Designing a minibinder for ribosomal protein uS3

The starting design is a 67-residue minibinder that lays two helices against small ribosomal subunit protein uS3 from Desulfotalea psychrophila.

Target sequence: MGQKVNPLGIRLNITRTWDSVWYADKDYSTFLIEDQKIRKFLKKRLSHAGLSSVKIERTGEQVRIKLFTARPGIVIGKKGAEIEILKRELEKLVSRKVTLDIQEVRRPEADAQLVADNIAQQLARRVAFRRAMKKAVSSALRFGVQGIKIACSGRLGGAEMSRCEWVREGRVPLHTLRADVDYALSESHTTYGIIGVKVWIFKGEVLSDKDKGAVAQ

Starting binder sequence: SNEEKIDKYEEIMDILQPFIVIAEDKMIEGKKEGDKEKYEKFAKIYNKLYEIDDEVHRLQLEAIYQQ

Predicted structure:
Amino acid sequence: MGQKVNPLGIRLNITRTWDSVWYADKDYSTFLIEDQKIRKFLKKRLSHAGLSSVKIERTGEQVRIKLFTARPGIVIGKKGAEIEILKRELEKLVSRKVTLDIQEVRRPEADAQLVADNIAQQLARRVAFRRAMKKAVSSALRFGVQGIKIACSGRLGGAEMSRCEWVREGRVPLHTLRADVDYALSESHTTYGIIGVKVWIFKGEVLSDKDKGAVAQ
Amino acid sequence: SNEEKIDKYEEIMDILQPFIVIAEDKMIEGKKEGDKEKYEKFAKIYNKLYEIDDEVHRLQLEAIYQQ
Repeated sequence: MGQKVNPLGIRLNITRTWDSVWYADKDYSTFLIEDQKIRKFLKKRLSHAGLSSVKIERTGEQVRIKLFTARPGIVIGKKGAEIEILKRELEKLVSRKVTLDIQEVRRPEADAQLVADNIAQQLARRVAFRRAMKKAVSSALRFGVQGIKIACSGRLGGAEMSRCEWVREGRVPLHTLRADVDYALSESHTTYGIIGVKVWIFKGEVLSDKDKGAVAQ
Repeated sequence: SNEEKIDKYEEIMDILQPFIVIAEDKMIEGKKEGDKEKYEKFAKIYNKLYEIDDEVHRLQLEAIYQQ
């Protein structure tokens, strides 16, 4: 399958304009670097709470950060103590006022990033890689996803040579942008090197109101 | 119930997991040591453990799909 497309990775800049390239490039580069600092910091800082995604919005001198987490209580902390510490740490990192919004991921077993991160953690603790993949597949299907694909690449099981192994259950329509395919990549740092973990979760096709009317006909 | 079956199949595969890891580690040791007999012995054990694990997983998937 040489036409497999990463549904989230192919569109680096979904909505962009080139009209103010030189000045916009200058500000864009600064904000892009800051966004990467924020994402890297949060991934490390909140690994224990399960961080699915980070949405960053910039309005004037403010940065609004929306965190999607499996365990919002851990992020907020007792009486909000932890979220206040996190807010201050982020404000030091970017030297701007930060607003935090915490959103719960209700089905972590159907969230591609959380599944990928969980598998990566298991591989670092020397769980058998096929078992970790099978467990994630069964759990996702139990929680009602229409399809799931998992691929692990690297020195699987400490093998001398790197290889890629994958499992797939249900439907994963990777050739259409209208499918609700949640994709994530995680890295496991094992004693034998890095194992890449890719997860695709298909939750259902996204239909516009126009398409829904045509189907009903 | 199918919920109980799914949980029991999961438990069986969880029990197998550490033995699969041990067998794999011993295969790697045998290969590094140039011990062909050790490698082949644990490769056989590894493959048999995964045959069982695969069959249990198929049964679990059948129970999941029937919900």

The binder's first helix runs from target Arg142, past Lys135 and Arg131, to loops around Ala128 and Gly157. Its second helix faces target Arg130, Lys134, Ser138, Leu141 and Glu169. All structures and outcomes here are model predictions, so experiments might show something different. Each round alters the baseline, meaning the best design so far, and every substitution is in the binder.

1. What happens on changing Glu24 to Gln, where the first helix rests against target Gly157? The variant ranks far worse, and the baseline stays. It has no reliable bound pose, and the original contact with a glycine does not explain why removing the charge costs so much.

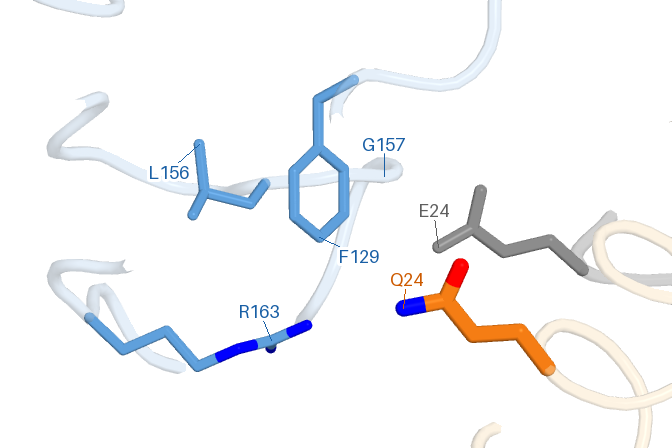
Glu24 to Gln, with the old side chain gray, the new one orange, and target Phe129, Leu156, Gly157 and Arg163 blue. Dashes in these pictures mark polar contacts in a single prediction; only those that persist from model to model count as bonds in the text.

2. Tyr46, on the second helix, only grazes target Phe129 and Arg130, so how does Tyr46 to Leu fare? It is predicted to be severely damaging and is dropped. The binder can no longer be placed with confidence. The ring may support the binder's own shape, since its light contacts hardly account for the loss.

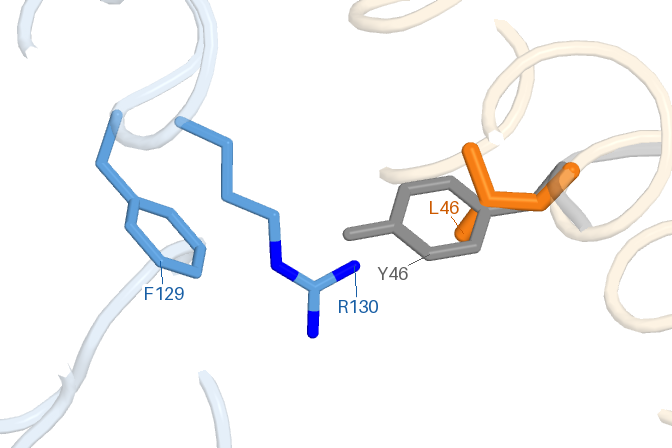
Tyr46 to Leu, overlaid on the earlier pose beside target Phe129 and Arg130.

3. What comes of combining Glu10 to Tyr, Ile20 to Trp and His57 to Leu? On the first helix, Glu10 forms a salt bridge with target Arg131 and touches Lys135, while Ile20 brushes target Ala128. On the second, His57 lies against target Lys134 and hydrogen-bonds to its backbone and to Ser138. The result is a large predicted loss, and none is kept. The pose becomes uncertain, perhaps through lost polar contacts or added bulk, but no single substitution can be blamed.

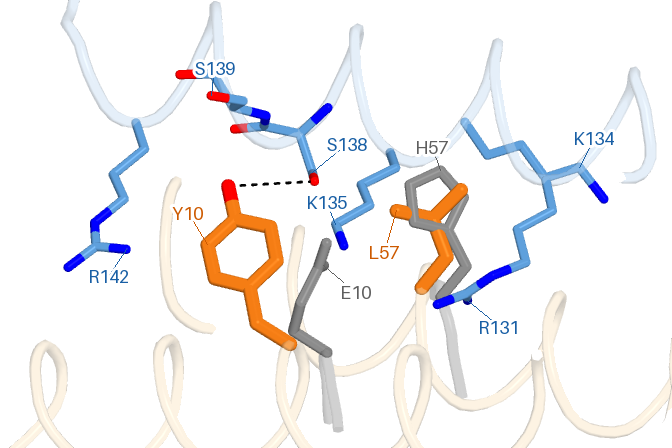
Glu10 to Tyr and His57 to Leu, with target Arg131, Lys134, Lys135, Ser138, Ser139 and Arg142.

4. How about the aromatic set Asp7 to Tyr, Asp53 to Tyr and His57 to Phe? Asp7 on the first helix pairs with target Arg142, Asp53 on the second pairs with target Lys134, and His57 engages target Lys134 and Ser138. This is a far poorer predicted binder, so the starting design remains. No dependable pose emerges. Losing acids and histidine's hydrogen bonding together may be too much for this polar, positively charged surface.

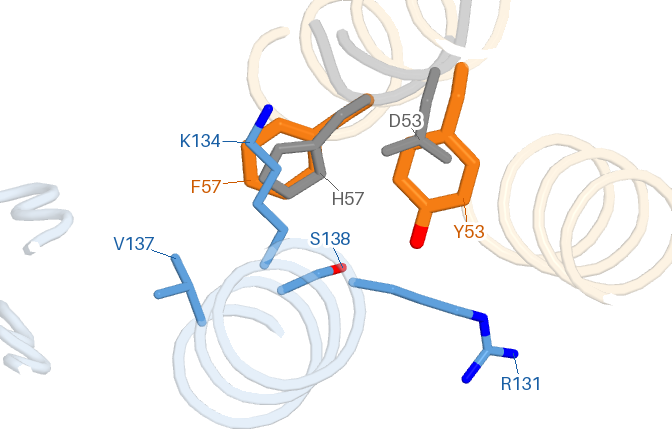
His57 to Phe and Asp53 to Tyr, with target Arg131, Lys134, Val137 and Ser138.

5. What does Gln17 to Asp do, midway along the first helix where glutamine touches target Val127 and Arg131? It ranks better and becomes the baseline. Asp17 stays against Arg131 and hydrogen-bonds to the backbone of target Ala128. A short carboxylate probably suits this spot because it can accept a bond from the loop's backbone amide amid nearby positive charge.

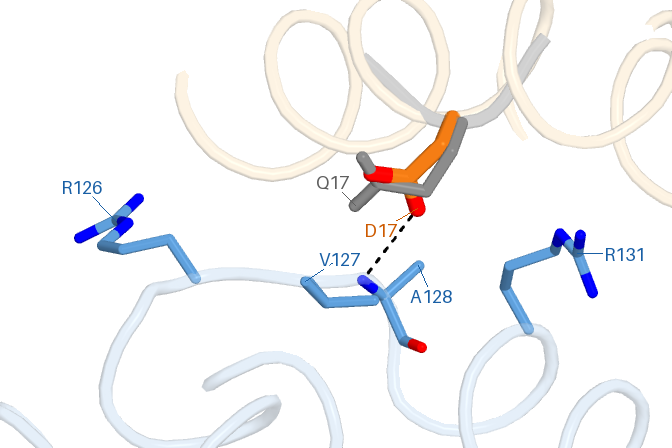
Gln17 to Asp, with target Arg126, Val127, Ala128 and Arg131.

6. With Asp17 in place, what follows from Glu24 to Gln plus His57 to Trp? Glu24 touches target Gly157, and His57 bonds to target Ser138 and the Lys134 backbone. The pair is predicted to be advantageous, and both carry forward. Gln24 still meets Gly157, while Trp57 retains histidine's contacts and also reaches target Val137 and Glu169. Tryptophan offers a broad surface and a ring NH that leucine and phenylalanine lack. That may help, although this round does not separate the two substitutions. Set beside round 1, it shows that Gln24 can be accommodated in a different background.

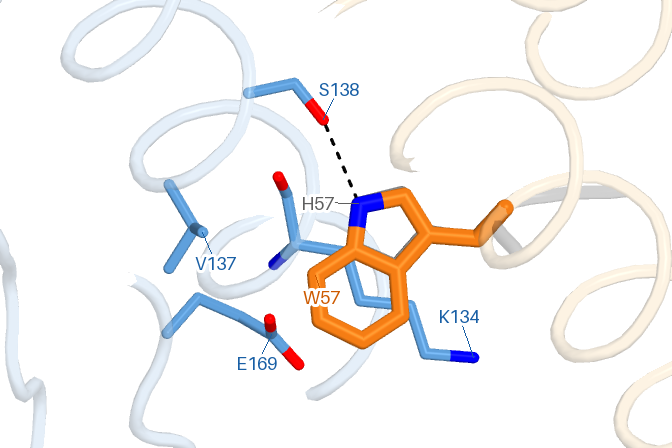
His57 to Trp, with target Lys134, Val137, Ser138 and Glu169.

7. Where do Trp57 to Ala and Ile64 to Gln lead? Trp57 spans target Lys134, Val137, Ser138 and Glu169, and Ile64, further along the second helix, nestles against target Ser138, Leu141 and Arg142. They bring a large predicted loss and are discarded. The binder finds no convincing placement, plausibly because both remove nonpolar surface, though their shares are unknown.

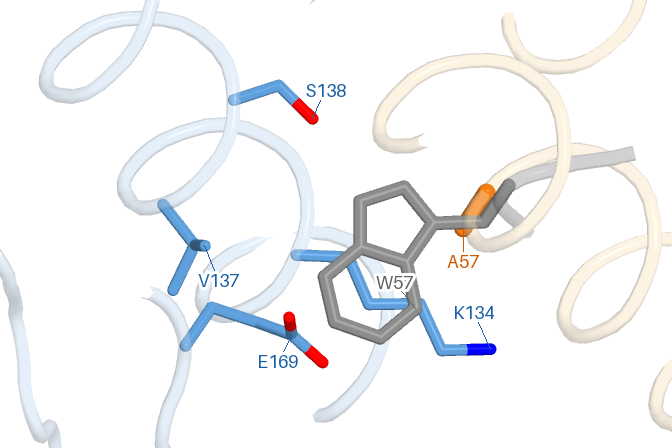
Trp57 to Ala, overlaid on the earlier pose with target Lys134, Val137, Ser138 and Glu169.

8. Leu61, on the second helix, leans on Glu169 in a target strand, so what is the effect of Leu61 to Gln? The design ranks far worse, and leucine stays. The variant's pose is unreliable. Although glutamate ends in a charge, its stem is hydrocarbon, which leucine probably covers better than a polar amide does.

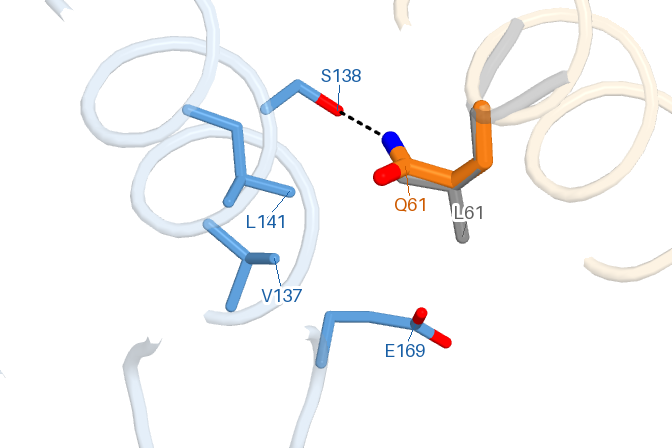
Leu61 to Gln, with target Val137, Ser138, Leu141 and Glu169.

9. What about Asp53 to Ala, at a second-helix position that forms a salt bridge with target Lys134? This is a predicted gain and sets a new baseline. Ala53 makes no lasting target contact, but binder Ile20 now settles against target Ala128, Val21 meets target Val127, and Tyr50 bonds to the backbone of target Phe129. The bridge may be dispensable because binder Asp54 also pairs with Lys134, and alanine favors a helix without the bulk of the tyrosine tried earlier.

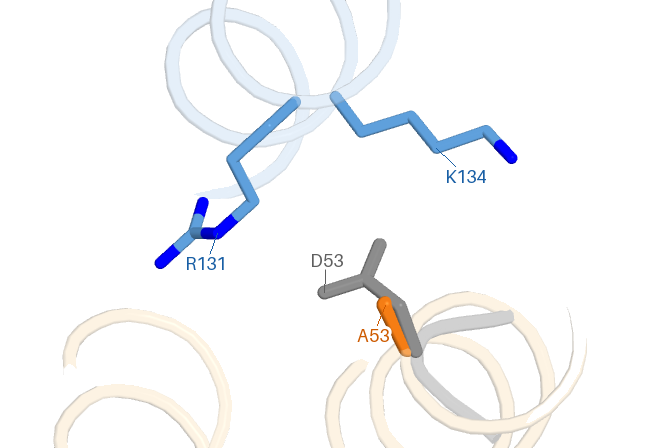
Asp53 to Ala, with target Arg131 and Lys134.

10. How do Glu10 to Gln and Tyr65 to Ile work out together? Glu10 now bridges to target Arg131 and Lys135. Tyr65, near the end of the second helix, touches target Leu141 and hydrogen-bonds to Glu169 and the Gly170 backbone. The combination is predicted to be highly damaging and is not adopted. There is no trustworthy pose to inspect, and the missing charge, the missing hydroxyl or both could be responsible.

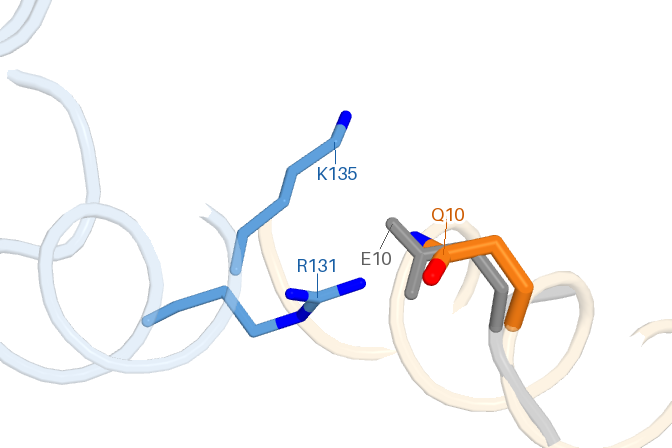
Glu10 to Gln, overlaid on the earlier pose with target Arg131 and Lys135.

11. Does Gly30 to Ala make a difference, late in the first helix where there is no persistent target contact? It is predicted to be tolerated, ranking about the same, and the baseline keeps glycine. Alanine also stays clear of the target, which probably explains the lack of change.

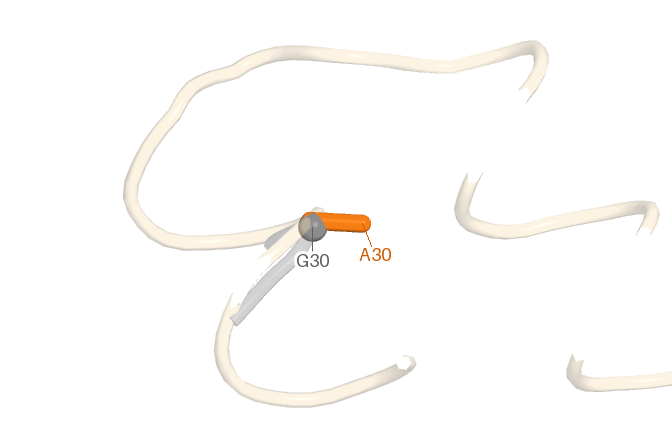
Gly30 to Ala, with no target residue near enough to draw.

12. What if the substitution is Leu61 to Glu, at the leucine resting on target Glu169? The variant is a much poorer predicted binder and is set aside. Its placement is uncertain. Like charges could repel, but neutral glutamine also fares badly here, so lost nonpolar contact is the likelier common cause.

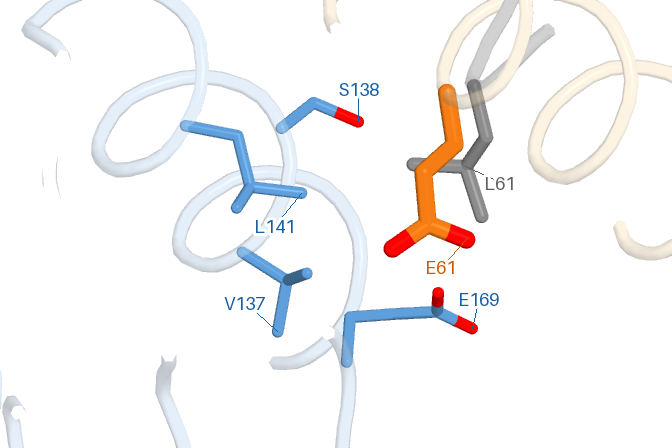
Leu61 to Glu, overlaid on the earlier pose with target Val137, Ser138, Leu141 and Glu169.

13. How does the design respond to Ile28 to Arg with Tyr50 to Lys? Ile28, on the first helix, skims target Gly157 and Tyr192. Tyr50, on the second, lies against target Ala128 and Arg130 and bonds to the backbone of Phe129 and Arg130. The pair ranks far worse, leaving the baseline unchanged. No clear pose results. Added positive charge near an arginine-rich surface is a plausible cause, though neither substitution is tested alone.

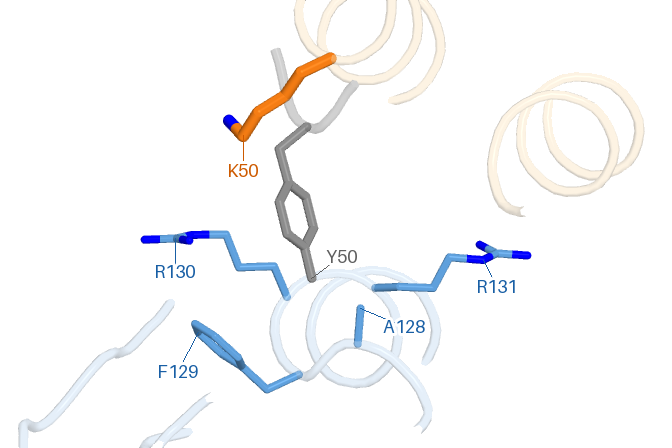
Tyr50 to Lys, with target Ala128, Phe129, Arg130 and Arg131.

14. Asp54, on the second helix, forms a salt bridge with target Lys134, so what does Asp54 to Gln bring? The answer is a large predicted loss, and aspartate is retained. The variant has no well-defined position on the target. With alanine already at 53, the substitution probably leaves Lys134 without an acidic partner.

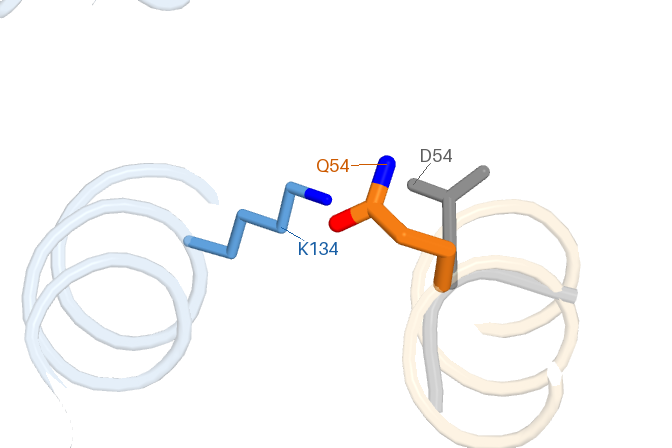
Asp54 to Gln, overlaid on the earlier pose with target Lys134.

15. What is the net effect of Gln24 to Met, Tyr50 to Glu and Tyr65 to Lys? Gln24 touches target Gly157, Tyr50 lies along target Ala128 to Arg130, and Tyr65 engages target Leu141, Glu169 and Gly170. The set ranks about level with the baseline and is not carried forward. Met24 still touches Gly157, Glu50 pairs with Arg130, and Lys65 pairs with Glu169. Among other shifts, binder Asp17 recovers a bond to the Ala128 backbone that had lapsed, while binder Glu10 and Asp14 lose their bridges to target Lys135. The gains and losses may cancel.

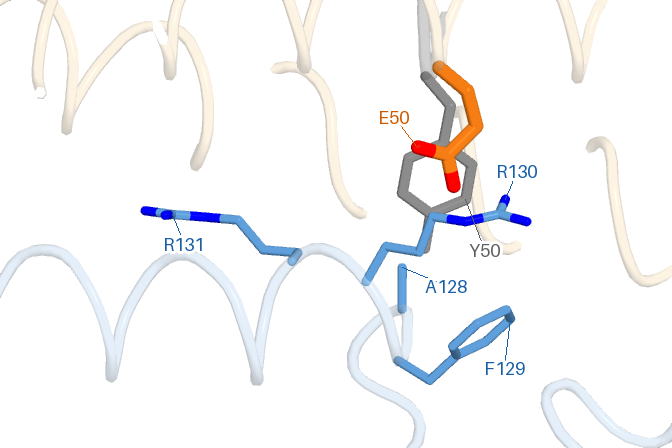
Tyr50 to Glu, with target Ala128, Phe129, Arg130 and Arg131.

16. What happens when Tyr50 to Glu comes with Asn2 to Leu and Gly30 to Ala? Tyr50 contacts target Ala128 to Arg130, whereas the two first-helix residues have no regular target partner. This is a better predicted binder, and all three enter the baseline. Glu50 forms a salt bridge with Arg130, to which binder Tyr46 now hydrogen-bonds. Again Asp17 regains its backbone bond and the Lys135 bridges disappear. Charge pairing at Arg130 may contribute, but so may effects on the binder's helix, even though Ala30 alone changed little.

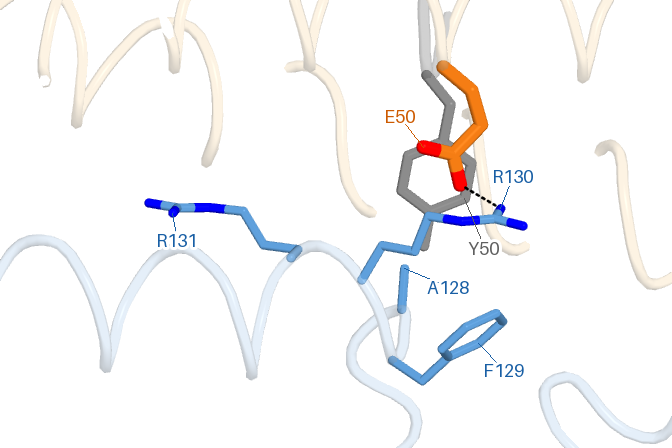
Tyr50 to Glu, beside target Ala128, Phe129, Arg130 and Arg131.

17. How does Glu10 to Leu turn out, given that the glutamate touches target Lys135 and holds Arg131 by a salt bridge and a backbone hydrogen bond? It ranks worse, so glutamate stays. Leu10 keeps only the Lys135 contact. Binder Asp14 switches from Arg131 to Lys135, and Asp17 also turns to Lys135, giving up its bond to target Ala128. Binder Ile20 meets Arg131 as Met13 leaves it. Glu10 therefore seems to help organize the acids around Arg131.

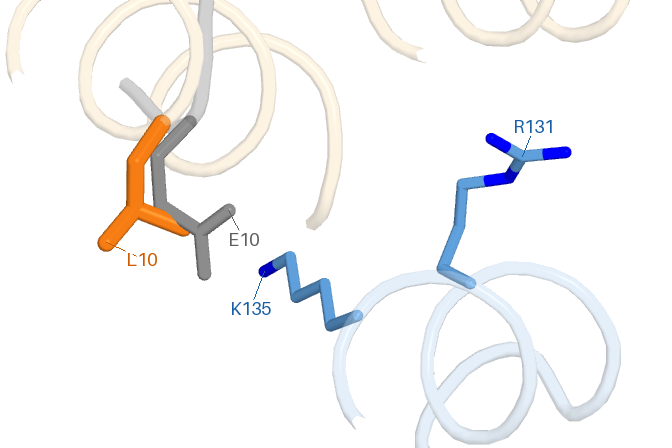
Glu10 to Leu, with target Arg131 and Lys135.

The best design overall comes from round 16 and ranks far better than the start. It carries Asn2 to Leu, Gln17 to Asp, Glu24 to Gln, Gly30 to Ala, Tyr50 to Glu, Asp53 to Ala and His57 to Trp, and its interface is predicted with confidence.

Final binder sequence: SLEEKIDKYEEIMDILDPFIVIAQDKMIEAKKEGDKEKYEKFAKIYNKLEEIADEVWRLQLEAIYQQ

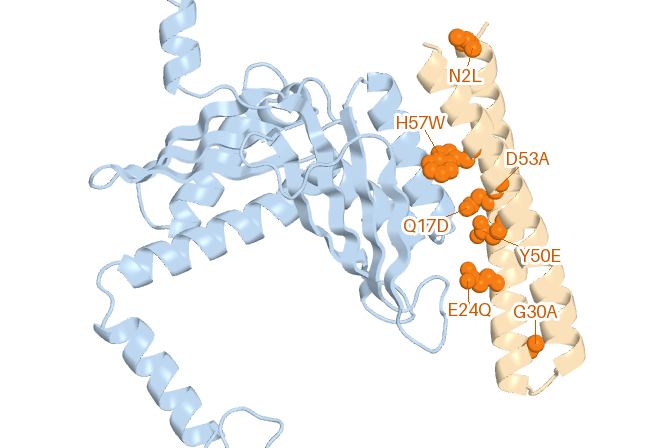
The whole final complex, with the target pale blue, the binder pale orange and side chains that differ from the start as orange spheres.

The predictions favor a binder that meets this target's positive charges with well-placed acids. Glu3 and Asp7 face target Arg142, Glu10 and Asp14 face Arg131, Glu50 faces Arg130, and Asp54 faces Lys134, while Asp17 reaches the backbone of target Ala128. Single substitutions support the acids at 10, 17 and 54 most directly. They also favor alanine over aspartate at 53, and tyrosine over leucine at 46.

Toward the end of the second helix, the predictions favor nonpolar cover over target Val137, Leu141 and the stem of Glu169. That means leucine at 61 and, on evidence from combined substitutions, a hydrogen-bonding ring such as tryptophan at 57 and isoleucine at 64. They argue against polar side chains at 61, against removing the charge at 10 or 54 and, less certainly, against shrinking residue 57 or adding positive charge at 28 and 50.